Interviewer: The target is the ribonuclease P protein component from the Solemya velesiana gill symbiont: MTAVKARFPRSSRLLKPAEFSRVFERPGKSVDNCFTVFYRSNDLEGPRLGLAISKKNVRRAVDRNLIKRLIRESFRIRQPQLGGLDIIVMARRNLPIGDRSALRDSLDKHWSNLVKRNKKR

The starting antibody Fv is: VH: QVQLVQSGAEVKKPGASVKVSCRASGYTDDTDKISWVRQAPGQGLEWMGWITFEFGFKDYSQKLQGRVTMTTDTSTNTVYMELRTLQSDDTAVYYCAREILDSLDTTPQSGMDVWGQGTTVTVSS VL: DVVMTQSPLSLPVTLGQPASISCRSSQSVVDDDGNTYLNWFQQGPGQSPRRLIYKGSNRSSGVPDRFSGSGSGTDFTLKISRVEAEDVGVYYCMQNFEKDRTFGGGTKVEIK

Structure prediction before any mutation:
Amino acid sequence: MTAVKARFPRSSRLLKPAEFSRVFERPGKSVDNCFTVFYRSNDLEGPRLGLAISKKNVRRAVDRNLIKRLIRESFRIRQPQLGGLDIIVMARRNLPIGDRSALRDSLDKHWSNLVKRNKKR
Amino acid sequence: QVQLVQSGAEVKKPGASVKVSCRASGYTDDTDKISWVRQAPGQGLEWMGWITFEFGFKDYSQKLQGRVTMTTDTSTNTVYMELRTLQSDDTAVYYCAREILDSLDTTPQSGMDVWGQGTTVTVSS
Amino acid sequence: DVVMTQSPLSLPVTLGQPASISCRSSQSVVDDDGNTYLNWFQQGPGQSPRRLIYKGSNRSSGVPDRFSGSGSGTDFTLKISRVEAEDVGVYYCMQNFEKDRTFGGGTKVEIK
Repeated sequence: MTAVKARFPRSSRLLKPAEFSRVFERPGKSVDNCFTVFYRSNDLEGPRLGLAISKKNVRRAVDRNLIKRLIRESFRIRQPQLGGLDIIVMARRNLPIGDRSALRDSLDKHWSNLVKRNKKR
Repeated sequence: QVQLVQSGAEVKKPGASVKVSCRASGYTDDTDKISWVRQAPGQGLEWMGWITFEFGFKDYSQKLQGRVTMTTDTSTNTVYMELRTLQSDDTAVYYCAREILDSLDTTPQSGMDVWGQGTTVTVSS
Repeated sequence: DVVMTQSPLSLPVTLGQPASISCRSSQSVVDDDGNTYLNWFQQGPGQSPRRLIYKGSNRSSGVPDRFSGSGSGTDFTLKISRVEAEDVGVYYCMQNFEKDRTFGGGTKVEIK
């Protein structure tokens, strides 16, 4: 798989509350011990990523920022395969914040699940 | 195990606002939606909008857009619905109801599995 | 908005006999993955609504097996195999496929 060298542009982000709400109208869902990933088809050429990392599930701000950075990095690498999906990633309570390899593996499994579902369309 | 307990009955004059609370007890997920549904006397059910607990993601019915505001207080697991510019045809029982995914990793959300007891709002001059 | 049309409006039934309620949506409430966004509720006299069926055919926990939901696309049916006294009330279908959730107009079930 060829690594994407492009940035994470604004057009690839869910930023507005209405964009998040649209996903929550009727989302698809992928869940493991680390993350819950909601997704919904969009009418765009590529995917968009939104992050919702709560204080309730990840109490320390430094940890939330670390998790957000890991998610963005992982998404950027897989972006060309994800297709037209709006995606929201949430952290689970008790995710292994100190095990970056486990977090990356979890995210990659989620992206793979989304790729498979997008191909079924 | 989840229960939704609503605030008490309200009597309001036309032009006023009402704010109804809905407190969830038991397990709640950050992604649980609380919908508000009202029922005028002798009438059917009308959806008003939904809001999520933690992040306050929300949508309002097209009919009520501009008159309704929903908010949350995560410290008390409470959702609020405020309806402004009340008229007599806003007289109704107002329910909160939870919308949740009812099972596995890809299941679409199931509609309104738990309902509050209802809050009667009477708008009279 | 997705218009939900229920029939009949009133359904007098004899205890122990079957009952059938129809709900039709103005557009499909099934997504590309085949998930059905159709729910059935019962509202007894003076009570809050209670969910009976979700996703078109799944019974909610605690709902007796005499209740069943079927249908697809735009046509859905709620059946009660043997009506009991506690089944009186108004039944509503509801779609949660679109942003604006919409309910059917209701079907009043009474014992005759």

Where do they meet?

Designer: The heavy chain (HC) covers target Phe20, Phe24, Phe38 and Met90, while the light chain (LC) meets target Glu25 and Arg26. Numbering is sequential along each chain, and residues without HC or LC are the target's. All structures and outcomes here are computed, not measured, and real binding may differ.

Interviewer: Each step modifies the parent, the best design so far. What does HC Asp29Tyr + HC Leu104Lys do?

Designer: It is predicted to boost binding and becomes the parent. Neither old residue has a stable contact, whereas HC Lys104 hydrogen-bonds to Asn33 and HC Tyr29 grazes Arg92. HC Asp105 gains a backbone hydrogen bond to Lys29, though HC Asp30 loses its salt bridge to Lys56. Either mutation could be responsible.

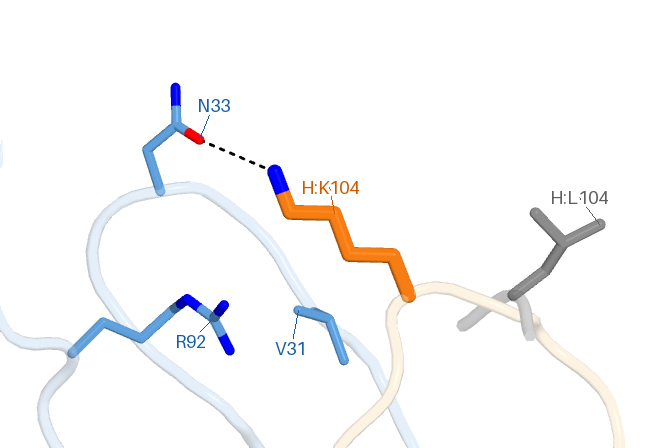
HC Leu104Lys near Val31, Asn33 and Arg92, with the old binder laid onto the new pose: old side chain gray, new orange, target residues blue. Throughout, dashed lines are the polar contacts of just the one model drawn; the text counts only contacts that most of the models share.

Interviewer: And HC Met112Glu + LC Gly56Ala?

Designer: The predicted effect is positive, and both are carried forward. These positions, in CDR-H3 and CDR-L2, have no lasting contact with the target before or after, so the contacts do not explain the gain.

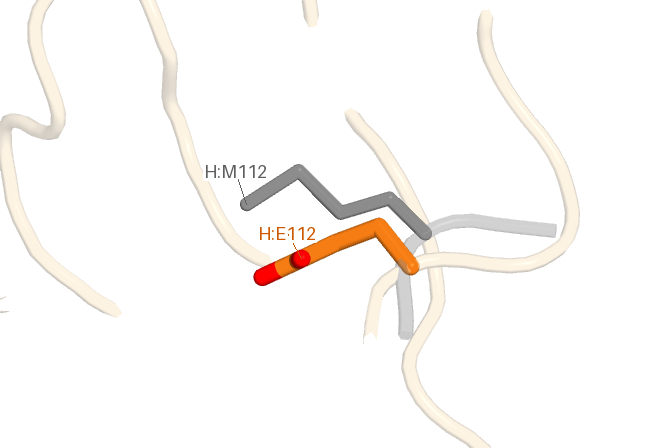
HC Met112Glu, with no target residue close enough to draw.

Interviewer: What about HC Asp102Glu + HC Asp105Arg?

Designer: This is predicted to bind worse, so the parent stays. In CDR-H3, HC Asp102 rests against Thr36, hydrogen-bonds to it and forms a salt bridge with Arg92. Glutamate keeps the charge but none of these contacts, perhaps because it is too long. HC position 105 holds no stable contact either way.

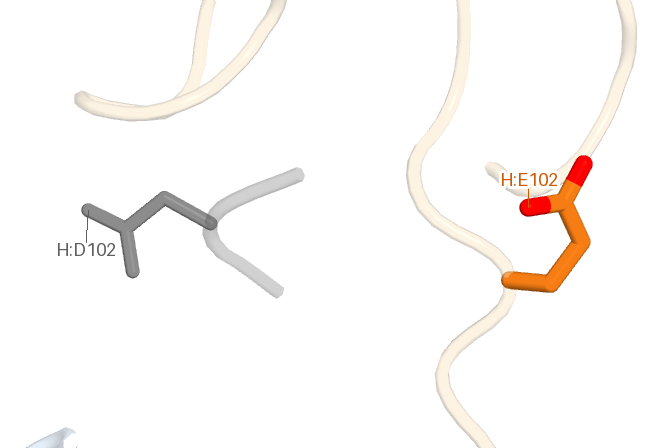
HC Asp102Glu, with the old binder laid onto the new pose and no target residue close enough to draw.

Interviewer: How does LC Val29Leu + LC Arg101His fare?

Designer: It is predicted to be harmless, but brings no gain and is not kept. Histidine loses the hydrogen bond from LC Arg101 to the Glu25 backbone, while LC position 29 stays off the target. A new hydrogen bond between HC Thr28 and Lys56 may compensate.

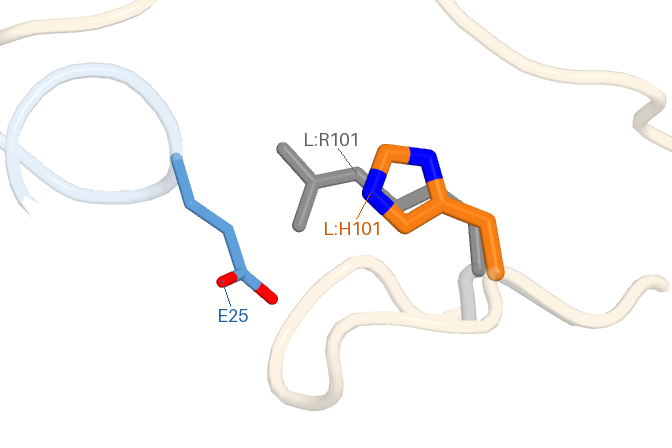
LC Arg101His beside target Glu25.

Interviewer: What happens with HC Trp50Lys + LC Asp33Trp?

Designer: It is predicted to diminish binding greatly and is dropped. HC Trp50, in CDR-H2, lies across Ser21, Phe24 and Glu25 on a target helix. Lysine trades that broad cover for a salt bridge to Glu25, probably a poor exchange. LC Trp33 reaches Tyr39 and Arg121 where aspartate only brushes Arg117, and may also contribute to the loss.

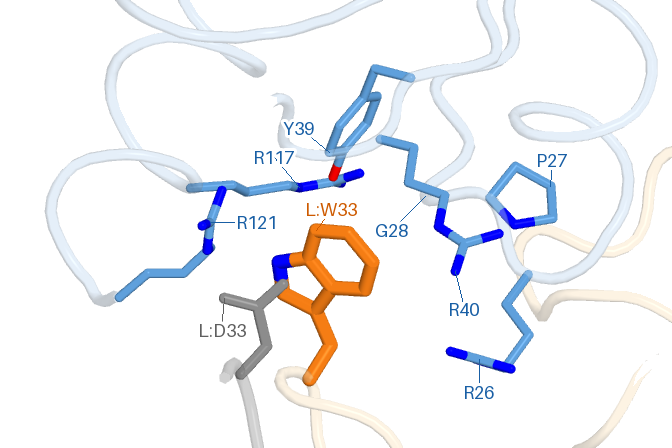
LC Asp33Trp with target residues including Tyr39, Arg117 and Arg121.

Interviewer: And HC Phe55Tyr + HC Asp105Pro?

Designer: The predicted effect is negative, so neither is kept. HC Phe55 sits against Ala52, Ile53, Ser54 and Met90. Tyrosine adds a hydrogen bond to the Ala52 backbone but loses Ile53. The proline makes no stable contact, yet could restrict CDR-H3, where HC Leu101 loses its backbone hydrogen bond to Lys29.

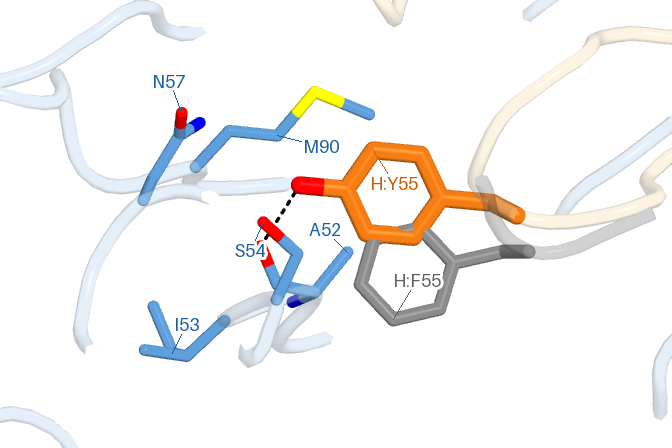
HC Phe55Tyr among target Ala52, Ile53, Ser54 and Met90.

Interviewer: What does HC Thr31Val + HC Phe55Gly give?

Designer: A design predicted to bind worse, leaving the parent in place. In CDR-H1, valine adds Phe38 to threonine's contacts with Phe24 and Met90. Glycine, however, gives up everything the HC Phe55 ring touches, which plausibly outweighs that addition.

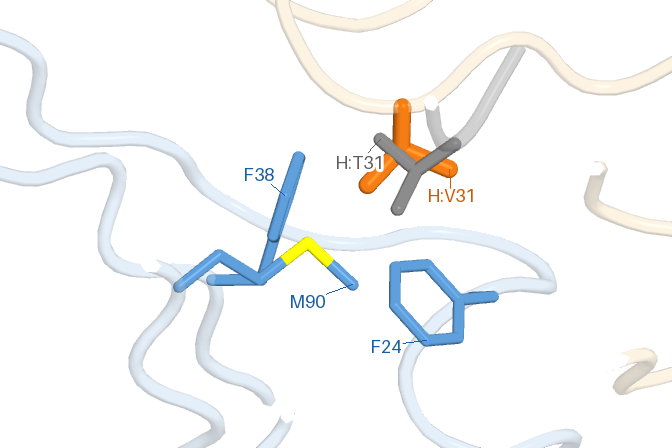
HC Thr31Val facing target Phe24, Phe38 and Met90.

Interviewer: How about HC Thr31Leu + HC Lys58Tyr?

Designer: Predicted binding is about the same, and the parent stays. Leucine meets Phe24 and Met90 just as threonine does. HC position 58 hydrogen-bonds to Ser21 through its backbone, which tyrosine can supply as well as lysine.

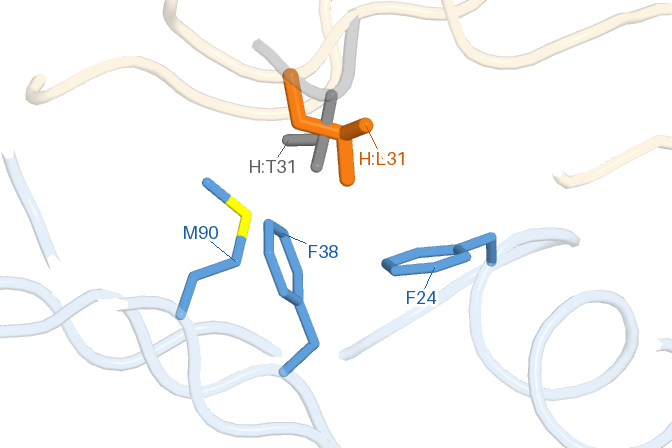
HC Thr31Leu with target Phe24, Phe38 and Met90.

Interviewer: And LC Tyr37Trp + LC Phe97Tyr?

Designer: The predicted effect is neutral, and neither is adopted. Both new rings still lie against Arg26, and LC position 97 keeps its backbone hydrogen bond to it. Aromatic faces suit arginine's flat, charged group, and the exact ring seems to matter little.

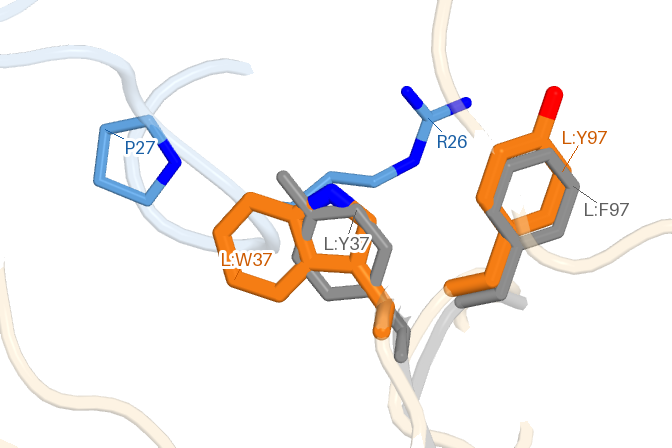
LC Phe97Tyr and LC Tyr37Trp near target Arg26 and Pro27.

Interviewer: What comes of HC Lys33Arg + HC Ser103Ile?

Designer: This step is predicted to be harmful and is set aside. HC Lys33 hydrogen-bonds to the backbones of Phe24 and Glu25, but arginine reaches only Phe24, suggesting that lysine's compact tip fits better. HC position 103 has only glancing contact either way, but neighboring HC Asp102 loses Thr36 and Arg92, so both mutations remain suspect.

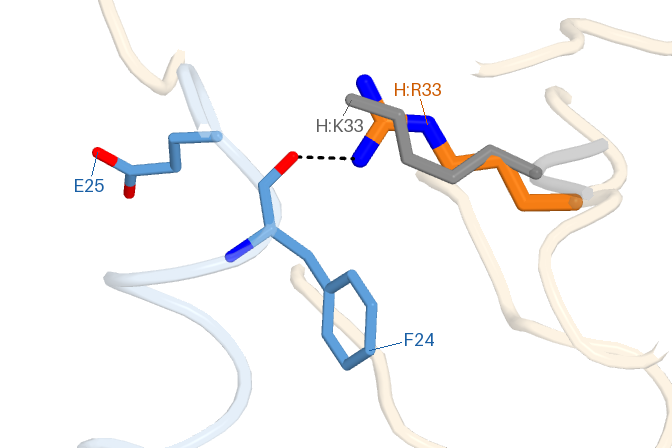
HC Lys33Arg beside target Phe24 and Glu25.

Interviewer: What about HC Phe57Leu + LC Asp31Gly?

Designer: It is predicted to diminish binding and is not retained. Leucine still meets Phe20 and Phe24, and LC position 31 still skims Arg26, so the direct contacts explain little. Leucine may cover those rings less well, and adjacent HC Lys58 loses its backbone hydrogen bond to Ser21.

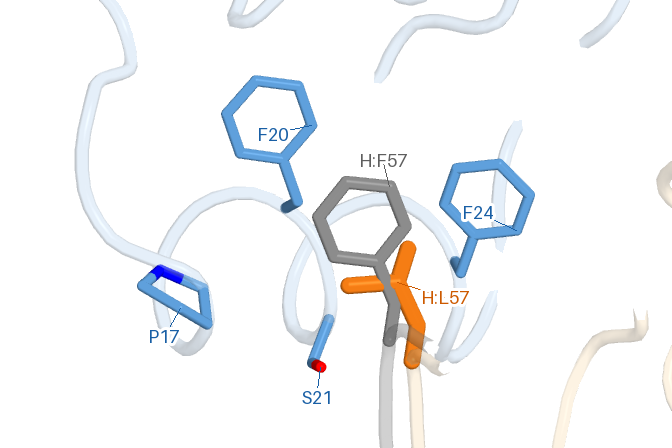
HC Phe57Leu with target Pro17, Phe20, Ser21 and Phe24.

Interviewer: And HC Thr31Val + HC Asp105Arg?

Designer: The pair is predicted to be helpful and gives the new parent. Valine touches Phe24 and Phe38 in place of threonine's Phe24 and Met90, and replacing a hydroxyl with a methyl plausibly suits that aromatic patch. HC Arg105 and HC Asp102 gain backbone hydrogen bonds to Lys29, and HC Ser103 to Thr36, while HC Asp102 leaves Thr36 and HC Phe55 leaves Met90. The earlier setbacks with these mutations may therefore stem from their partners, HC Phe55Gly and HC Asp102Glu, though neither new residue earns the credit alone.

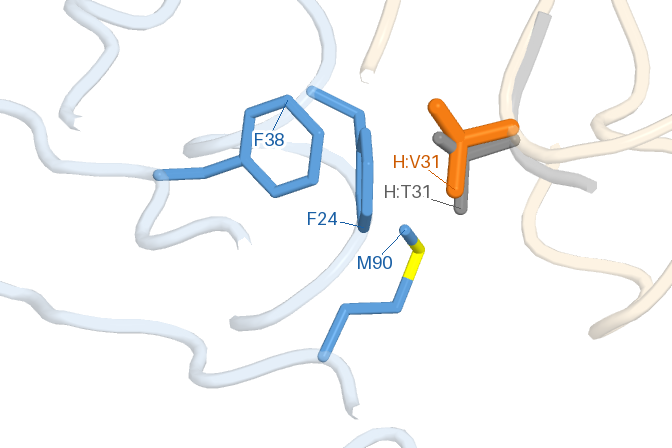
HC Thr31Val near target Phe24, Phe38 and Met90.

Interviewer: How does HC Lys58Leu + LC Asn96Ala compare?

Designer: It is predicted to be harmless, without displacing the parent. The backbone hydrogen bond from HC position 58 to Ser21 again survives a different side chain. LC Asn96 only grazes Glu25 and Arg26, and alanine still brushes Arg26, so there seems little to lose.

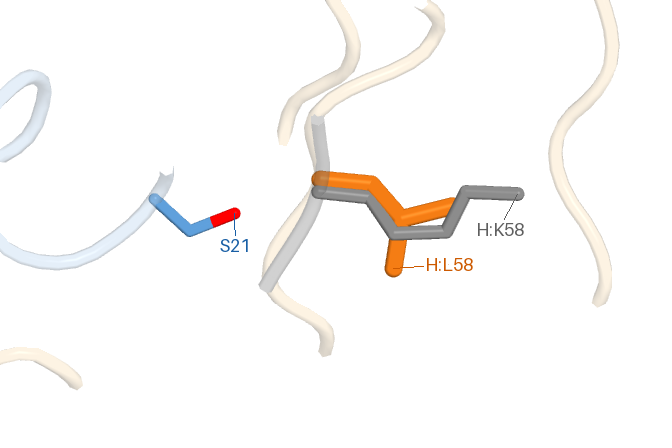
HC Lys58Leu beside target Ser21.

Interviewer: What does HC Lys33Ile + LC Tyr37Trp do?

Designer: It is predicted to bind far worse and is discarded. Isoleucine's side chain cannot hydrogen-bond to the Phe24 and Glu25 backbones. The antibody shifts, and CDR-H3 loses contacts with Lys29, Thr36 and Arg92. LC Trp37 still lies against Arg26 and is tolerated in the earlier pairing, making the missing lysine the likelier cause.

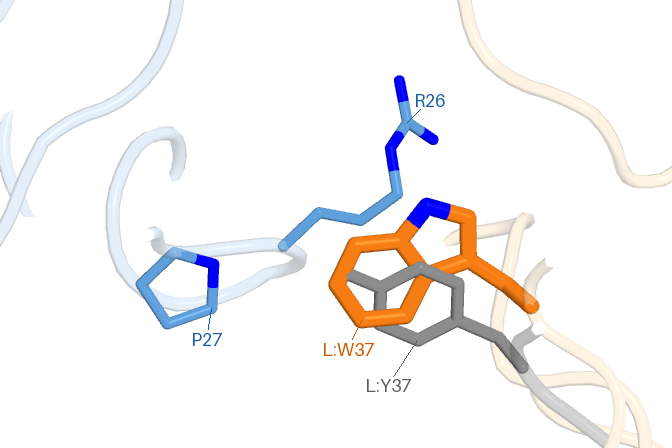
LC Tyr37Trp near target Arg26 and Pro27.

Interviewer: And HC Asp30Thr + HC Thr106Gly?

Designer: The predicted effect is negative, so the parent stands. HC position 30 loses a faint contact with Met90. HC Thr106 leans on Val31, whereas glycine makes a backbone hydrogen bond to Lys29 instead. HC Asp102, HC Ser103 and HC Arg105 lose their backbone hydrogen bonds to the target, perhaps because glycine loosens the loop.

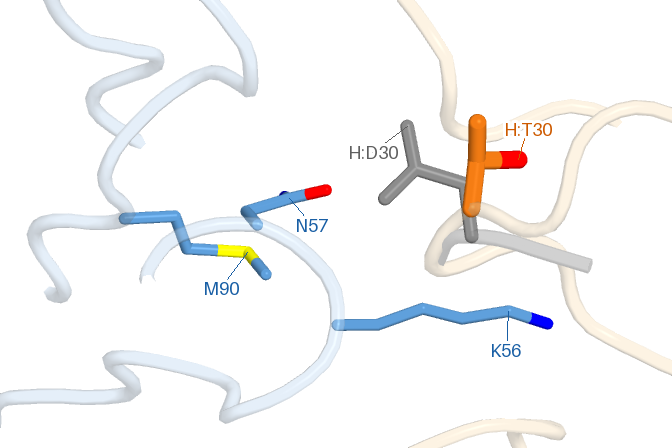
HC Asp30Thr with target Lys56, Asn57 and Met90.

Interviewer: What about HC Ser103Tyr + HC Thr106Met?

Designer: This is predicted to be very harmful and is not kept. Tyrosine loses serine's backbone hydrogen bond to Thr36 and its contact with Met90, merely brushing Val31. Methionine meets Ser30 and Asn113 instead of Val31. Both may be too bulky for this stretch of CDR-H3.

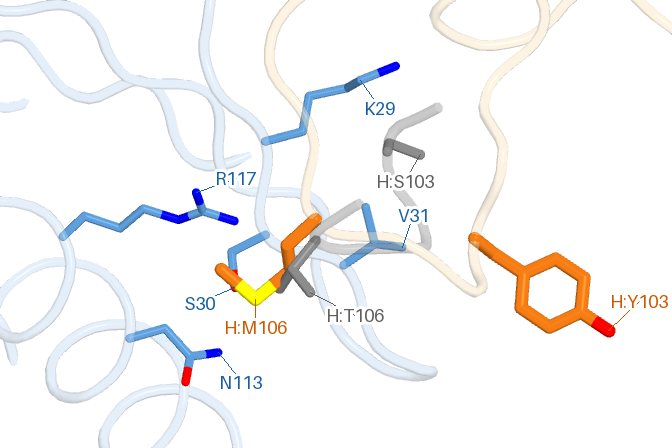
HC Ser103Tyr and HC Thr106Met near target Ser30, Val31 and Asn113, with the old binder laid onto the new pose.

Interviewer: And LC Phe97Glu + LC Lys99His?

Designer: It is predicted to diminish binding sharply, and the parent stays. Glutamate keeps the backbone hydrogen bond to Arg26 but loses the ring's contact and forms no salt bridge. LC position 99 skims Glu25 either way. The antibody moves and CDR-H3 contacts break, suggesting that an aromatic face serves Arg26 better here than an opposite charge.

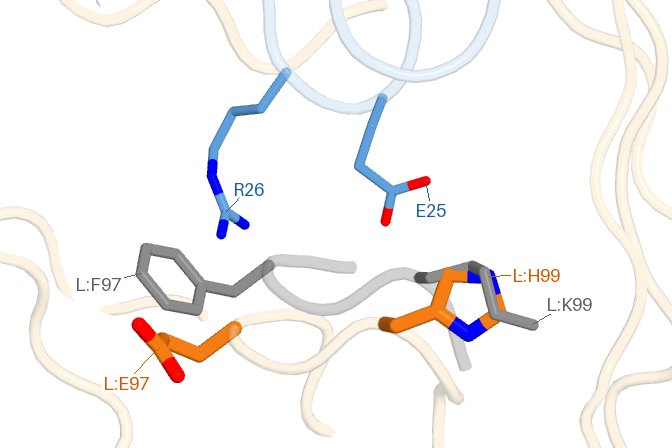
LC Phe97Glu and LC Lys99His beside target Glu25 and Arg26.

Interviewer: Which design is best overall?

Designer: The one carrying HC Asp29Tyr + HC Thr31Val + HC Leu104Lys + HC Asp105Arg + HC Met112Glu + LC Gly56Ala. It has a confidently modelled interface and is predicted to bind far better than the start: VH: QVQLVQSGAEVKKPGASVKVSCRASGYTYDVDKISWVRQAPGQGLEWMGWITFEFGFKDYSQKLQGRVTMTTDTSTNTVYMELRTLQSDDTAVYYCAREILDSKRTTPQSGEDVWGQGTTVTVSS VL: DVVMTQSPLSLPVTLGQPASISCRSSQSVVDDDGNTYLNWFQQGPGQSPRRLIYKASNRSSGVPDRFSGSGSGTDFTLKISRVEAEDVGVYYCMQNFEKDRTFGGGTKVEIK

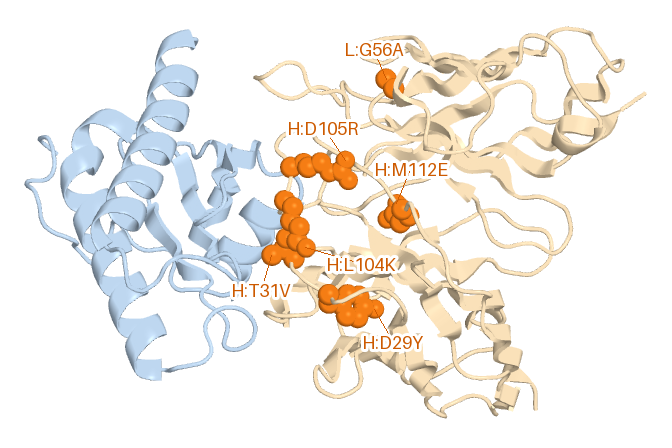
The whole final complex, target pale blue and binder pale orange, with side chains that differ from the start as orange spheres.

Interviewer: What does this target want from a binder?

Designer: The predictions favor nonpolar cover around Phe20, Phe24 and Phe38, from aromatic HC Trp50 and HC Phe57 and aliphatic HC Val31 and HC Leu101, with HC Phe55 against Ala52 and Ser54. They favor HC Lys33 for hydrogen bonds to the Phe24 and Glu25 backbones, and aromatic rings at LC positions 37 and 97 against Arg26. In the best design, the CDR-H3 backbone hydrogen-bonds to Lys29 and Thr36, with compact HC Ser103 and HC Thr106 close to the target. HC position 58 tolerates varied side chains.

Because the mutations come in pairs, lessons about single positions are inferences. Still, the predictions argue against replacing HC Lys33, stripping the CDR-H2 rings, crowding or loosening CDR-H3, and trading an aromatic contact for a charge just because an opposite charge lies nearby.